Target, sarcosine oxidase subunit gamma from a Rhodospirillaceae bacterium: MPETPSRRSALDQFSRGMEPNDLIRERTGLWIQRLYAPNGVPGLALPEQPNTASSKDGLHAFWVAPGEWLLVADQAKDIASAAQNKLSDLSHARTVFRLEAATARDILAKSCPLDLRLEKFPPGHCAQSGLGSLSPVSILVHHLEDGSHMDLYVPRSYGQHVYAWLVDGTH

Starting design, a 67-residue helical minibinder: MTPEELLEELREKMIQMKKMGIPDEEISSVANFAFFEEVERDLPDLSEEEREELQKELDEMKKEILG

Here is the predicted structure of the unmutated complex.
Amino acid sequence: MPETPSRRSALDQFSRGMEPNDLIRERTGLWIQRLYAPNGVPGLALPEQPNTASSKDGLHAFWVAPGEWLLVADQAKDIASAAQNKLSDLSHARTVFRLEAATARDILAKSCPLDLRLEKFPPGHCAQSGLGSLSPVSILVHHLEDGSHMDLYVPRSYGQHVYAWLVDGTH
Amino acid sequence: MTPEELLEELREKMIQMKKMGIPDEEISSVANFAFFEEVERDLPDLSEEEREELQKELDEMKKEILG
């Protein structure tokens, strides 16, 4: 069945002159929602501290602003009906890149104003930053809880430009 | 939503984050992230020039609030 996006070639989104890169992997088929719920959602655990992430039962929540979270999962989640009208679907509005944490840190340090040192950006944290040469584009960076990788959430219209920028930064 | 309502929402959000002690650089990035998403979602008919003018208004607002 072709409705399983993660089994389609990751190269489908890069077929227009881009080559796979072993250091930069695209995550596809994600369910991504923006939640605006300043009073919370009963039964939904949301990080309350700025720049932190949480996860439960395969649903990740990133603090992005007061009363706002980005919700991410490998597939759609059945969340409380009280939250349904507070969601904006971004599943087709984002391109997501996964890099080893050290690689991401090295590349982002060249142009990103974020302080990505471990004491300022430990595993389980997220932060939003501009990419200087691609201003006004902002990305969200998630430092995975095991410390191994960082995920970069990028506006879809800039996916190829950011990918090229990341590839250049690996050299 | 109108462009003016979007800017006022972002102003209130930035002021709130400033009161919470969030560093100015992060507030600026959060505002840009929200602006980009909300323009695409709620104001998809803006021309590139109108979007750039609205971005300039946001930048002026950032200088007022963040210094």
């Amino acid at each position: 069945m072709p409705e399983t996006p993660s089994r389609r070639s990751a190269l489908d989104q890069f077929s227009r002159g881009m080559e796979p890169n072993d250091l930069i992997r695209e995550r596809t088929g994600l369910w991504i929602q923006r939640l605006y719920a300043p009073n919370g959602v009963p039964g939904l655990a949301l990080p309350e501290q700025p720049n932190t992430a949480s996860s439960k039962d395969g649903l990740h929540a990133f603090w992005v602003a007061p009363g706002e979270w980005l919700l991410v999962a490998d597939q759609a989640k059945d969340i409380a009906s009280a939250a349904q009208n507070k969601l904006s679907d971004l599943s087709h509005a984002r391109t997501v890149f996964r890099l080893e944490a050290a690689t991401a840190r090295d590349i982002l340090a060249k142009s990103c104003p974020l302080d990505l040192r471990l004491e300022k950006f430990p595993p389980g944290h997220c932060a939003q930053s501009g990419l200087g040469s691609l201003s006004p584009v902002s990305i969200l960076v998630h430092h995975l809880e095991d410390g191994s990788h960082m995920d970069l959430y990028v506006p879809r219209s800039y996916g190829q430009h950011v990918y090229a920028w990341l590839v250049d930064g690996t050299h | 939503m109108t462009p003016e309502e979007l800017l006022e929402e972002l102003r209130e959000k930035m002021i709130q984050m400033k009161k919470m002690g969030i560093p100015d650089e992060e507030i600026s990035s959060v505002a840009n992230f929200a602006f980009f998403e909300e323009v695409e979602r709620d104001l998809p008919d803006l021309s590139e020039e109108e979007r750039e003018e609205l971005q300039k208004e946001l930048d002026e607002m950032k200088k007022e609030i963040l210094g």

The site on the target combines strand residues, including Arg34, Trp63, Val64, Ala65, Gln128, Ile139 and Leu140, with loop residues such as Pro50, Pro66, Leu90, Pro136 and Tyr158. All structures and outcomes here are computed, and none has been confirmed by experiment. Each variant is compared with the working design, the best so far. At first this is the starting design, which has no reliable placement on the target and thus no contacts to assign.

## Variant 1: positions 16 and 41

Q16L makes a polar site on the binder's first helix hydrophobic, and R41Y removes a positive charge from the second helix. The modelled interface is about as good as before, so neither edit is kept. Leu16 rests against target Pro66, while Tyr41 only grazes target Asp89 and Leu90.

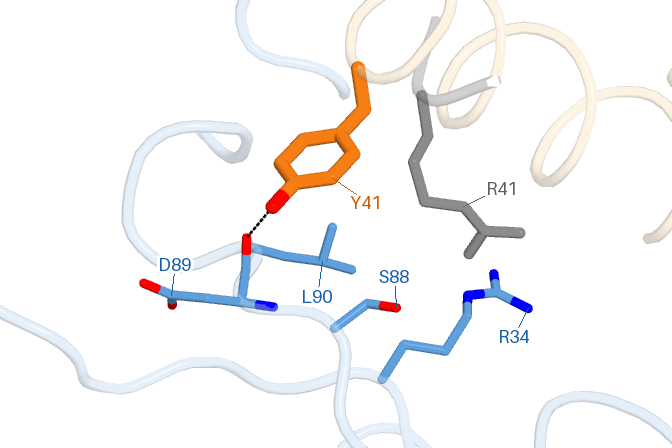
R41Y near target Asp89 and Leu90, with the old side chain gray, the new one orange and target residues blue. Throughout, dashed lines are the polar contacts of just the one model drawn; the text counts only contacts that most of the models share.

## Variant 2: positions 30 and 38

On the second helix, V30T introduces a hydroxyl and E38D shortens an acidic side chain. Predicted binding hardly moves, and the starting design stays. Thr30 lies against target Gln128 and Asp38 forms a salt bridge with target Arg34, so plausible contacts need not bring a gain.

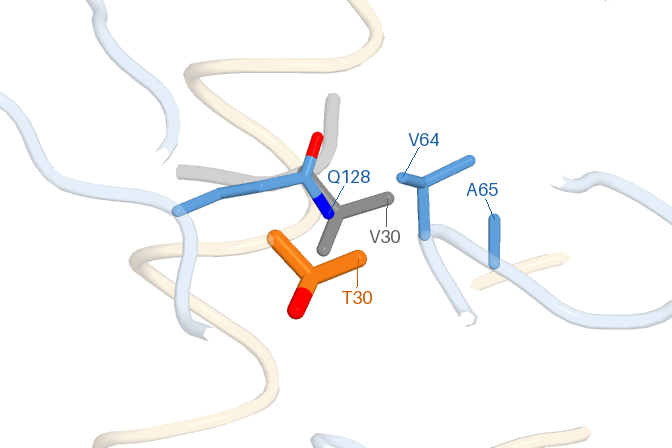
V30T with target Val64, Ala65 and Gln128.

## Variant 3: positions 32 and 33

N32D adds a negative charge to the second helix, and F33W enlarges the neighbouring ring. The modelled interface neither improves nor deteriorates appreciably. The binder still lacks a dependable pose, and both edits are dropped.

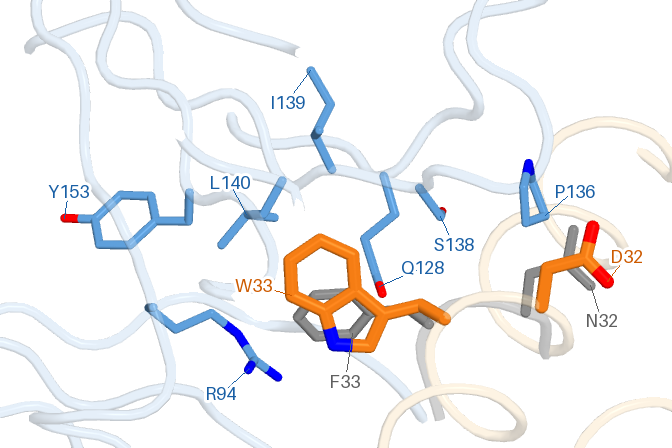
F33W and N32D with target Gln128, Ser138, Ile139 and Leu140.

## Variant 4: positions 22 and 25

I22L reshapes a hydrophobic residue in the loop between the first two helices, and E25Q neutralizes an acid just beyond it. Predicted binding holds level, and the pair is set aside. Leu22 touches target Pro50 and Trp63, and Gln25 hydrogen-bonds to the backbone of target Pro113, without evident benefit.

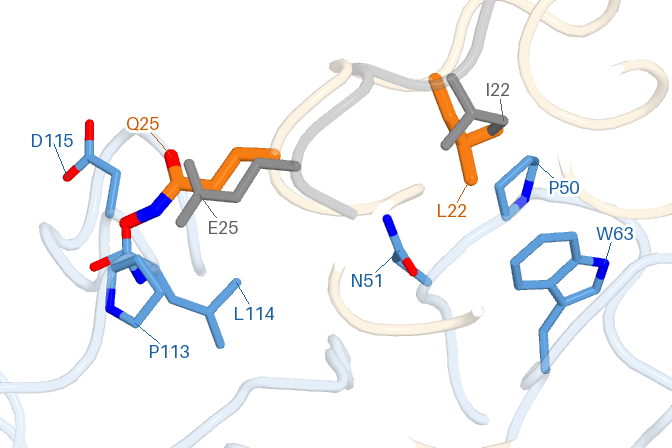
I22L and E25Q with target Pro50, Trp63 and Pro113.

## Variant 5: positions 13 and 37

K13N on the first helix and E37Y on the second each remove a charge. Together they are predicted to weaken binding and are discarded. No trustworthy pose emerges to explain why.

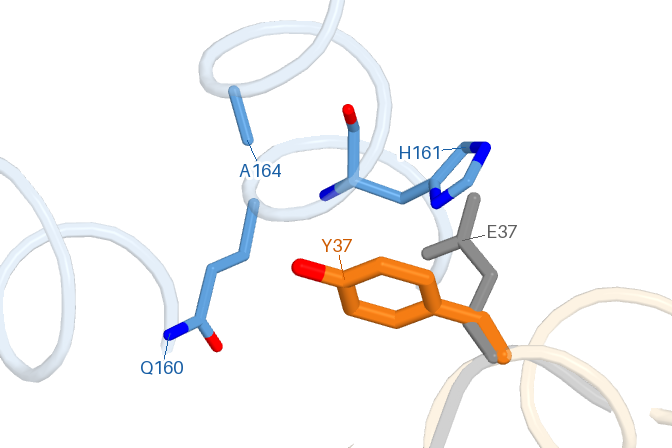
E37Y near target Gln160, His161 and Ala164, with the old binder laid onto the new pose.

## Variant 6: positions 9 and 25

E9D shortens an acid on the first helix, and E25Q returns on the second. The modelled interface is essentially unchanged, so neither is adopted. This time Gln25 has no reliable contacts, because the binder's placement is uncertain.

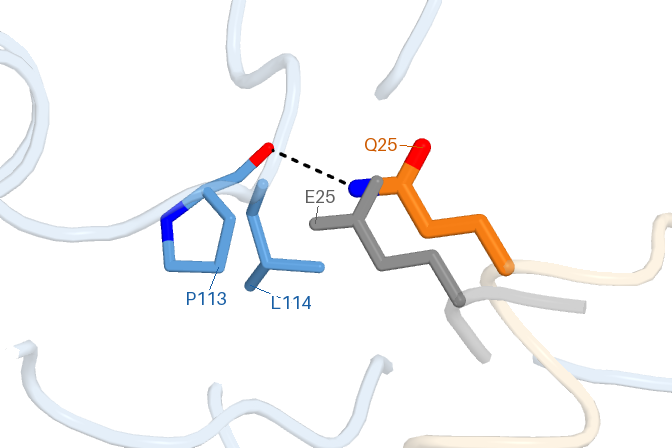
E25Q with target Pro113 and Leu114.

## Variant 7: positions 20 and 38

M20R replaces a flexible hydrophobic residue on the first helix with a charged one, alongside E38D. The modelled interface deteriorates, and the starting design remains. Since E38D was tolerated in variant 2, Arg20 is the likelier cause, though no credible pose confirms this.

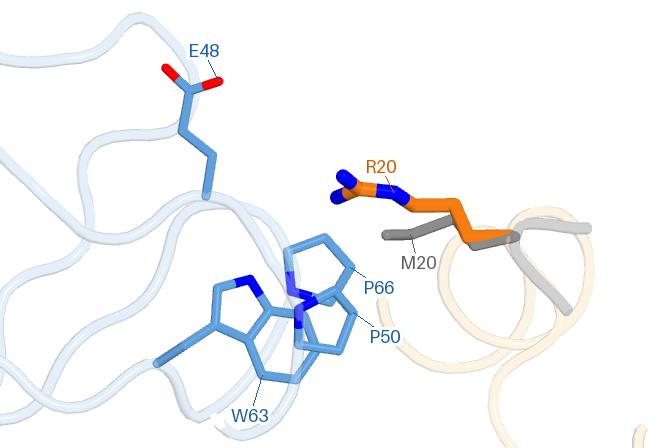
M20R with target Pro50, Trp63 and Pro66.

## Variant 8: positions 25 and 40

E25V and E40N remove acids from opposite ends of the second helix. They make little difference to predicted binding and are not retained. The binder still finds no definite position.

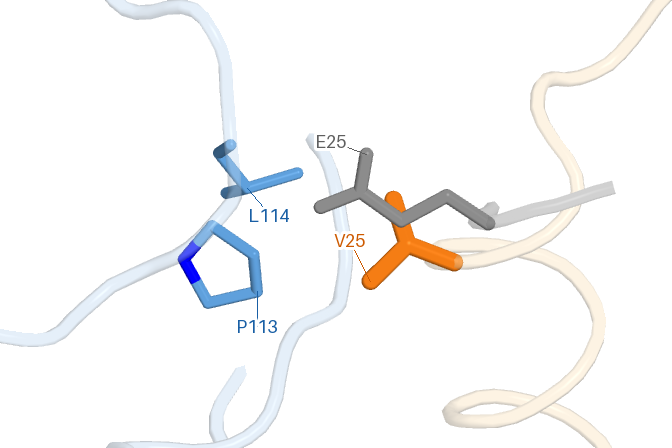
E25V with target Pro113 and Leu114.

## Variant 9: positions 16 and 40

Q16F on the first helix and E40V on the second exchange polar residues for hydrophobic ones. Binding is predicted to weaken, and both are rejected. The pose remains unresolved, leaving the cause unknown.

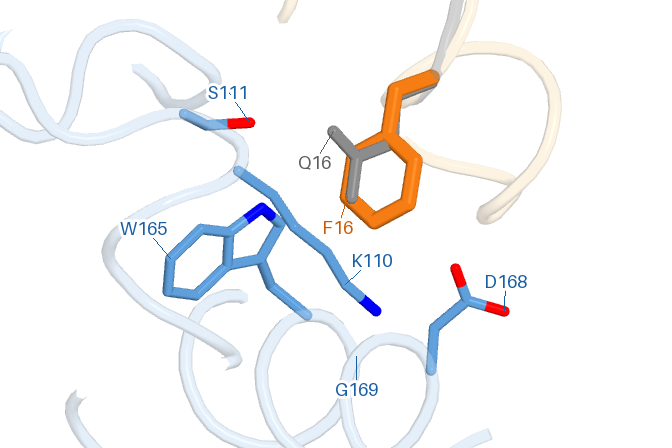
Q16F near target Lys110, Ser111 and Trp165, with the old binder laid onto the new pose.

## Variant 10: positions 13 and 36

K13R keeps a positive charge on the first helix, and F36W keeps an aromatic ring on the second, both in larger form. The modelled interface deteriorates, so the working design is unchanged. There are no dependable contacts from which to infer a reason.

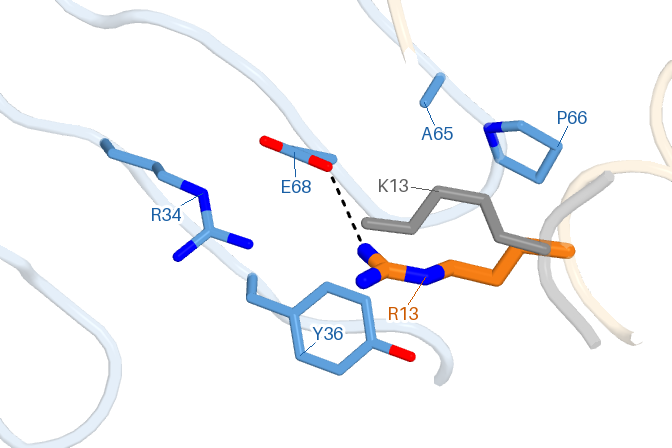
K13R with target Arg34, Pro66 and Glu68.

## Variant 11: positions 29 and 30

S29Y and V30I enlarge adjacent residues early in the second helix, neither of which has an established partner. The modelled interface improves, and this becomes the working design.

The binder now has a defined pose. Tyr29 lies against target Pro113, Gln128 and Ser129, while Ile30 meets target Trp63, Ala65 and Gln128. The added surface probably helps seat the helix on the strands, although the two contributions cannot be separated.

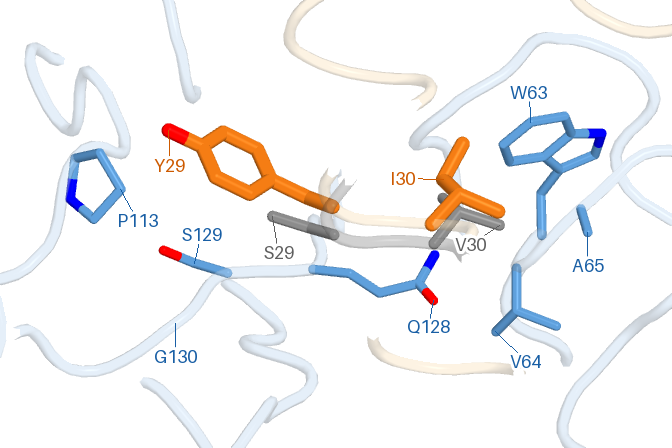
S29Y and V30I with target Trp63, Ala65, Pro113 and Gln128.

## Variant 12: positions 30 and 36

I30T puts a smaller, polar residue where Ile30 meets target Trp63, Ala65 and Gln128. F36L removes the ring that contacts target Pro136, Val137 and Tyr158. The pair is predicted to weaken binding and is dropped. The defined pose disappears, plausibly because hydrophobic packing shrinks at both ends of the helix's contact face.

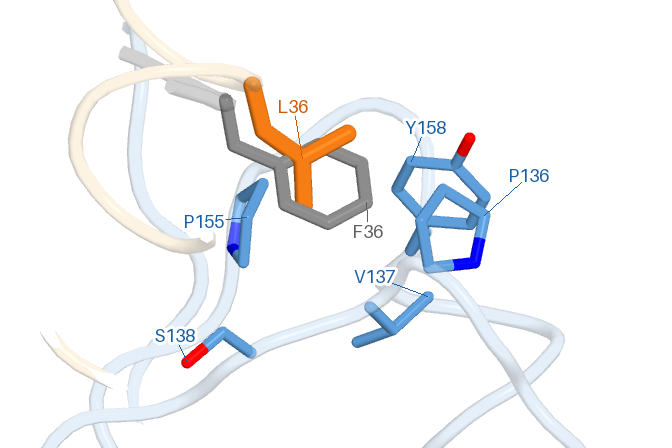
F36L with target Pro136, Val137 and Tyr158.

## Variant 13: positions 37 and 38

E37L replaces a glutamate that touches target Leu90 and forms a salt bridge with target Arg34. E38D shortens its neighbour, which only brushes that arginine. The modelled interface improves greatly, and both edits are carried forward.

Leu37 packs against target Arg34 and Leu90, Asp38 takes over the salt bridge, and binder Phe33 gains contact with target Val64. The likely advantage is a division of labour: leucine covers nonpolar surface, including the arginine's aliphatic stem, while aspartate pairs with the charge. E38D brought no gain in earlier pairings, so it may depend on Leu37 or on an already seated helix.

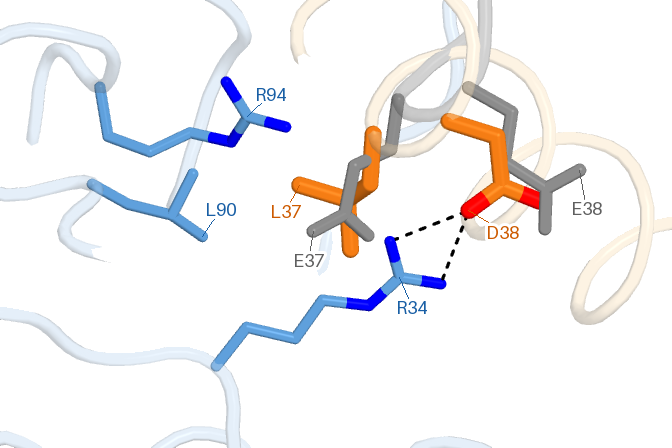
E37L and E38D with target Arg34, Leu90 and Arg94.

## Variant 14: positions 22 and 26

I22W enlarges the loop residue that sits against target Pro50 and Trp63. E26K reverses the charge of a second-helix residue that scarcely reaches target Asn51. Predicted binding weakens sharply, and neither edit survives. The pose becomes unreliable. Tryptophan may be too bulky for a spot that accepted leucine in variant 4, but the charge reversal could also be responsible.

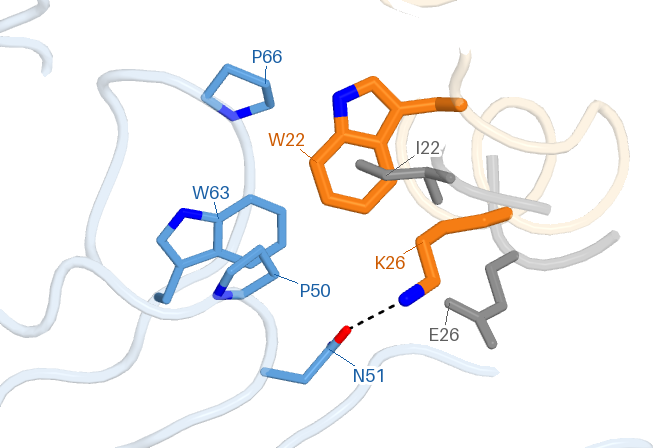
I22W and E26K with target Pro50, Asn51 and Trp63.

## Variant 15: positions 29 and 34

Y29N removes the ring lying on target Pro113, Gln128 and Ser129. A34L enlarges binder Ala34, which makes only glancing contact with target Arg34. This combination is predicted to strengthen binding and becomes the working design.

Asn29 hydrogen-bonds to the backbone of target Gln128, and Leu34 reaches target Ala65. On the first helix, Lys13 no longer sits close to the like-charged target Arg34, and it now touches target Pro66 and hydrogen-bonds to its backbone. Any of these changes may contribute, and position 29 evidently does not require a ring.

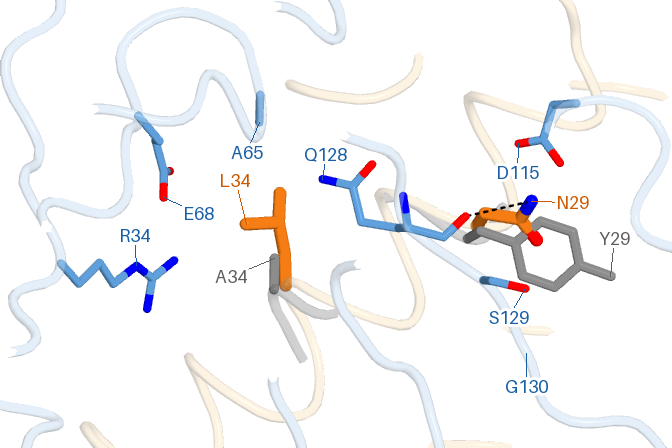
Y29N and A34L with target Arg34, Ala65 and Gln128.

## Variant 16: positions 16 and 60

Q16E charges a residue that rests on target Pro66. E60K reverses a charge on the third helix, where there is no persistent target contact. The modelled interface deteriorates severely, and the edits are discarded.

Neither new residue holds on to the target. The pose shifts, binder Lys13 leaves Pro66, and binder Ile22 leaves target Trp63. A carboxylate is costly to shield from water against a proline ring, which makes Glu16 the more plausible cause.

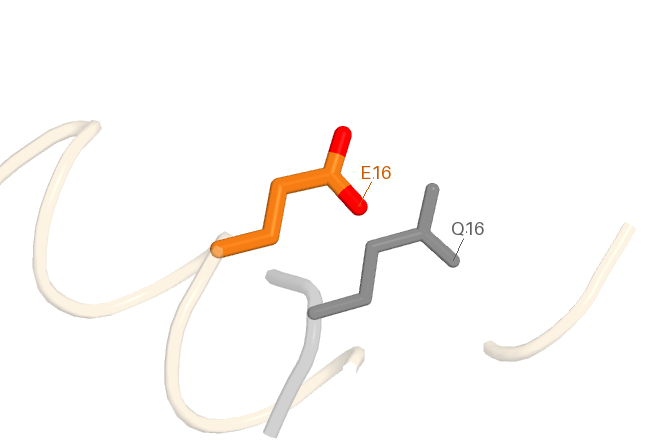
Q16E, with the old binder laid onto the new pose and no target residue close enough to draw.

## Variant 17: positions 16 and 25

Q16E again alters the residue on target Pro66, now with E25Q, whose glutamate just skims target Pro113. A large loss of binding is predicted, and the working design stands.

The binder shifts: Glu16 has no lasting partner, Gln25 touches target Leu114, and binder Leu34 loses target Ala65. Q16E is never tested alone, but two large losses with different companions strengthen the case against an acid here.

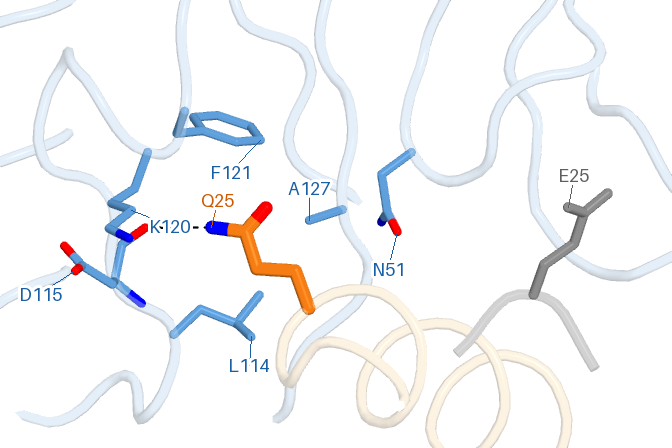
E25Q near target Leu114 and Asp115, with the old binder laid onto the new pose.

## Variant 18: positions 33 and 34

F33S removes a ring surrounded by target Val64, Gln128, Ser138, Ile139 and Leu140. L34A trims the side chain resting on target Ala65. The modelled interface deteriorates markedly, so both are rejected.

Ser33 hydrogen-bonds to target Gln128 and Ser138, but these bonds apparently cannot make up for the lost hydrophobic packing. Ala34 has no steady contact. Binder Lys13 leaves target Pro66 and returns toward target Arg34, reversing the change in variant 15 and suggesting that Leu34 helps position it.

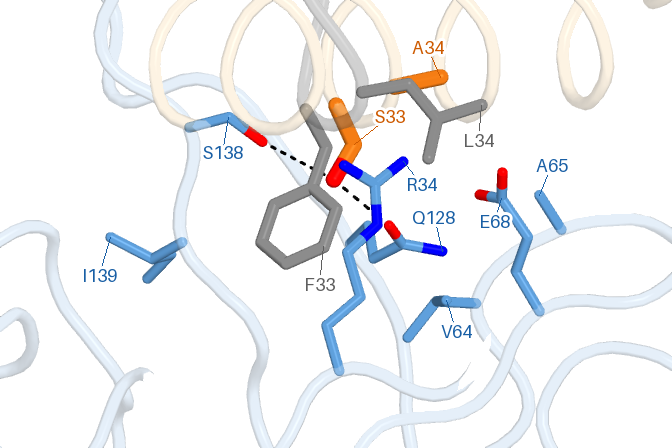
F33S and L34A with target Val64, Ala65, Gln128 and Ser138.

## What the target wants

The best design overall is variant 15, which differs from the start by S29N, V30I, A34L, E37L and E38D. Its modelled interface is greatly improved and is predicted with confidence.

Final sequence: MTPEELLEELREKMIQMKKMGIPDEEISNIANFLFFLDVERDLPDLSEEEREELQKELDEMKKEILG

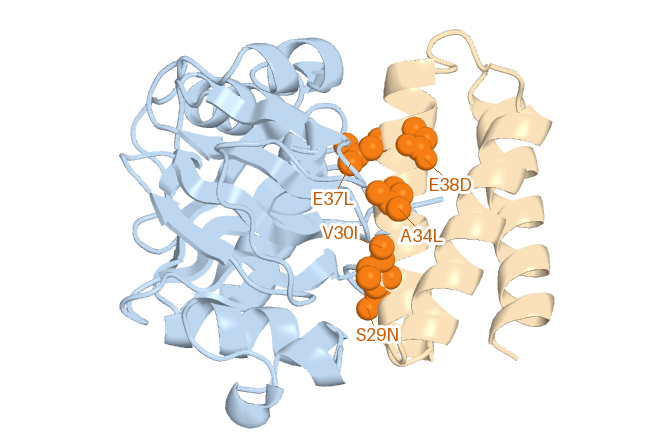
The final complex, with the target pale blue, the binder pale orange and side chains that differ from the start as orange spheres.

The predictions favor a hydrophobic face along the binder's second helix. Ile30 and Leu34 cover the target around Trp63 and Ala65, Phe33 reaches Val64, Ile139 and Leu140, Phe36 lies among Pro136, Val137, Pro155 and Tyr158, and Leu37 meets Arg34 and Leu90. Beside this face, binder Ile22 touches target Pro50 and Trp63, while the uncharged Gln16, Met17 and Met20 surround target Pro66.

Polar side chains are favored where they have specific partners. Binder Asn29 and Lys13 hydrogen-bond to the target backbone at Gln128 and Pro66, respectively. Salt bridges join binder Lys13 to target Glu68, Asp38 to target Arg34, and Glu40 to target Arg94. Binder Arg41 remains near the like-charged Arg34, a possible liability.

Because every edit came in a pair, the cautions are inferences. The predictions argue against an acid at binder position 16 and, less firmly, against arginine at 20 or tryptophan at 22. They also disfavor shrinking the hydrophobic side chains at 30, 33, 34 and 36, even when a smaller polar residue offers new hydrogen bonds.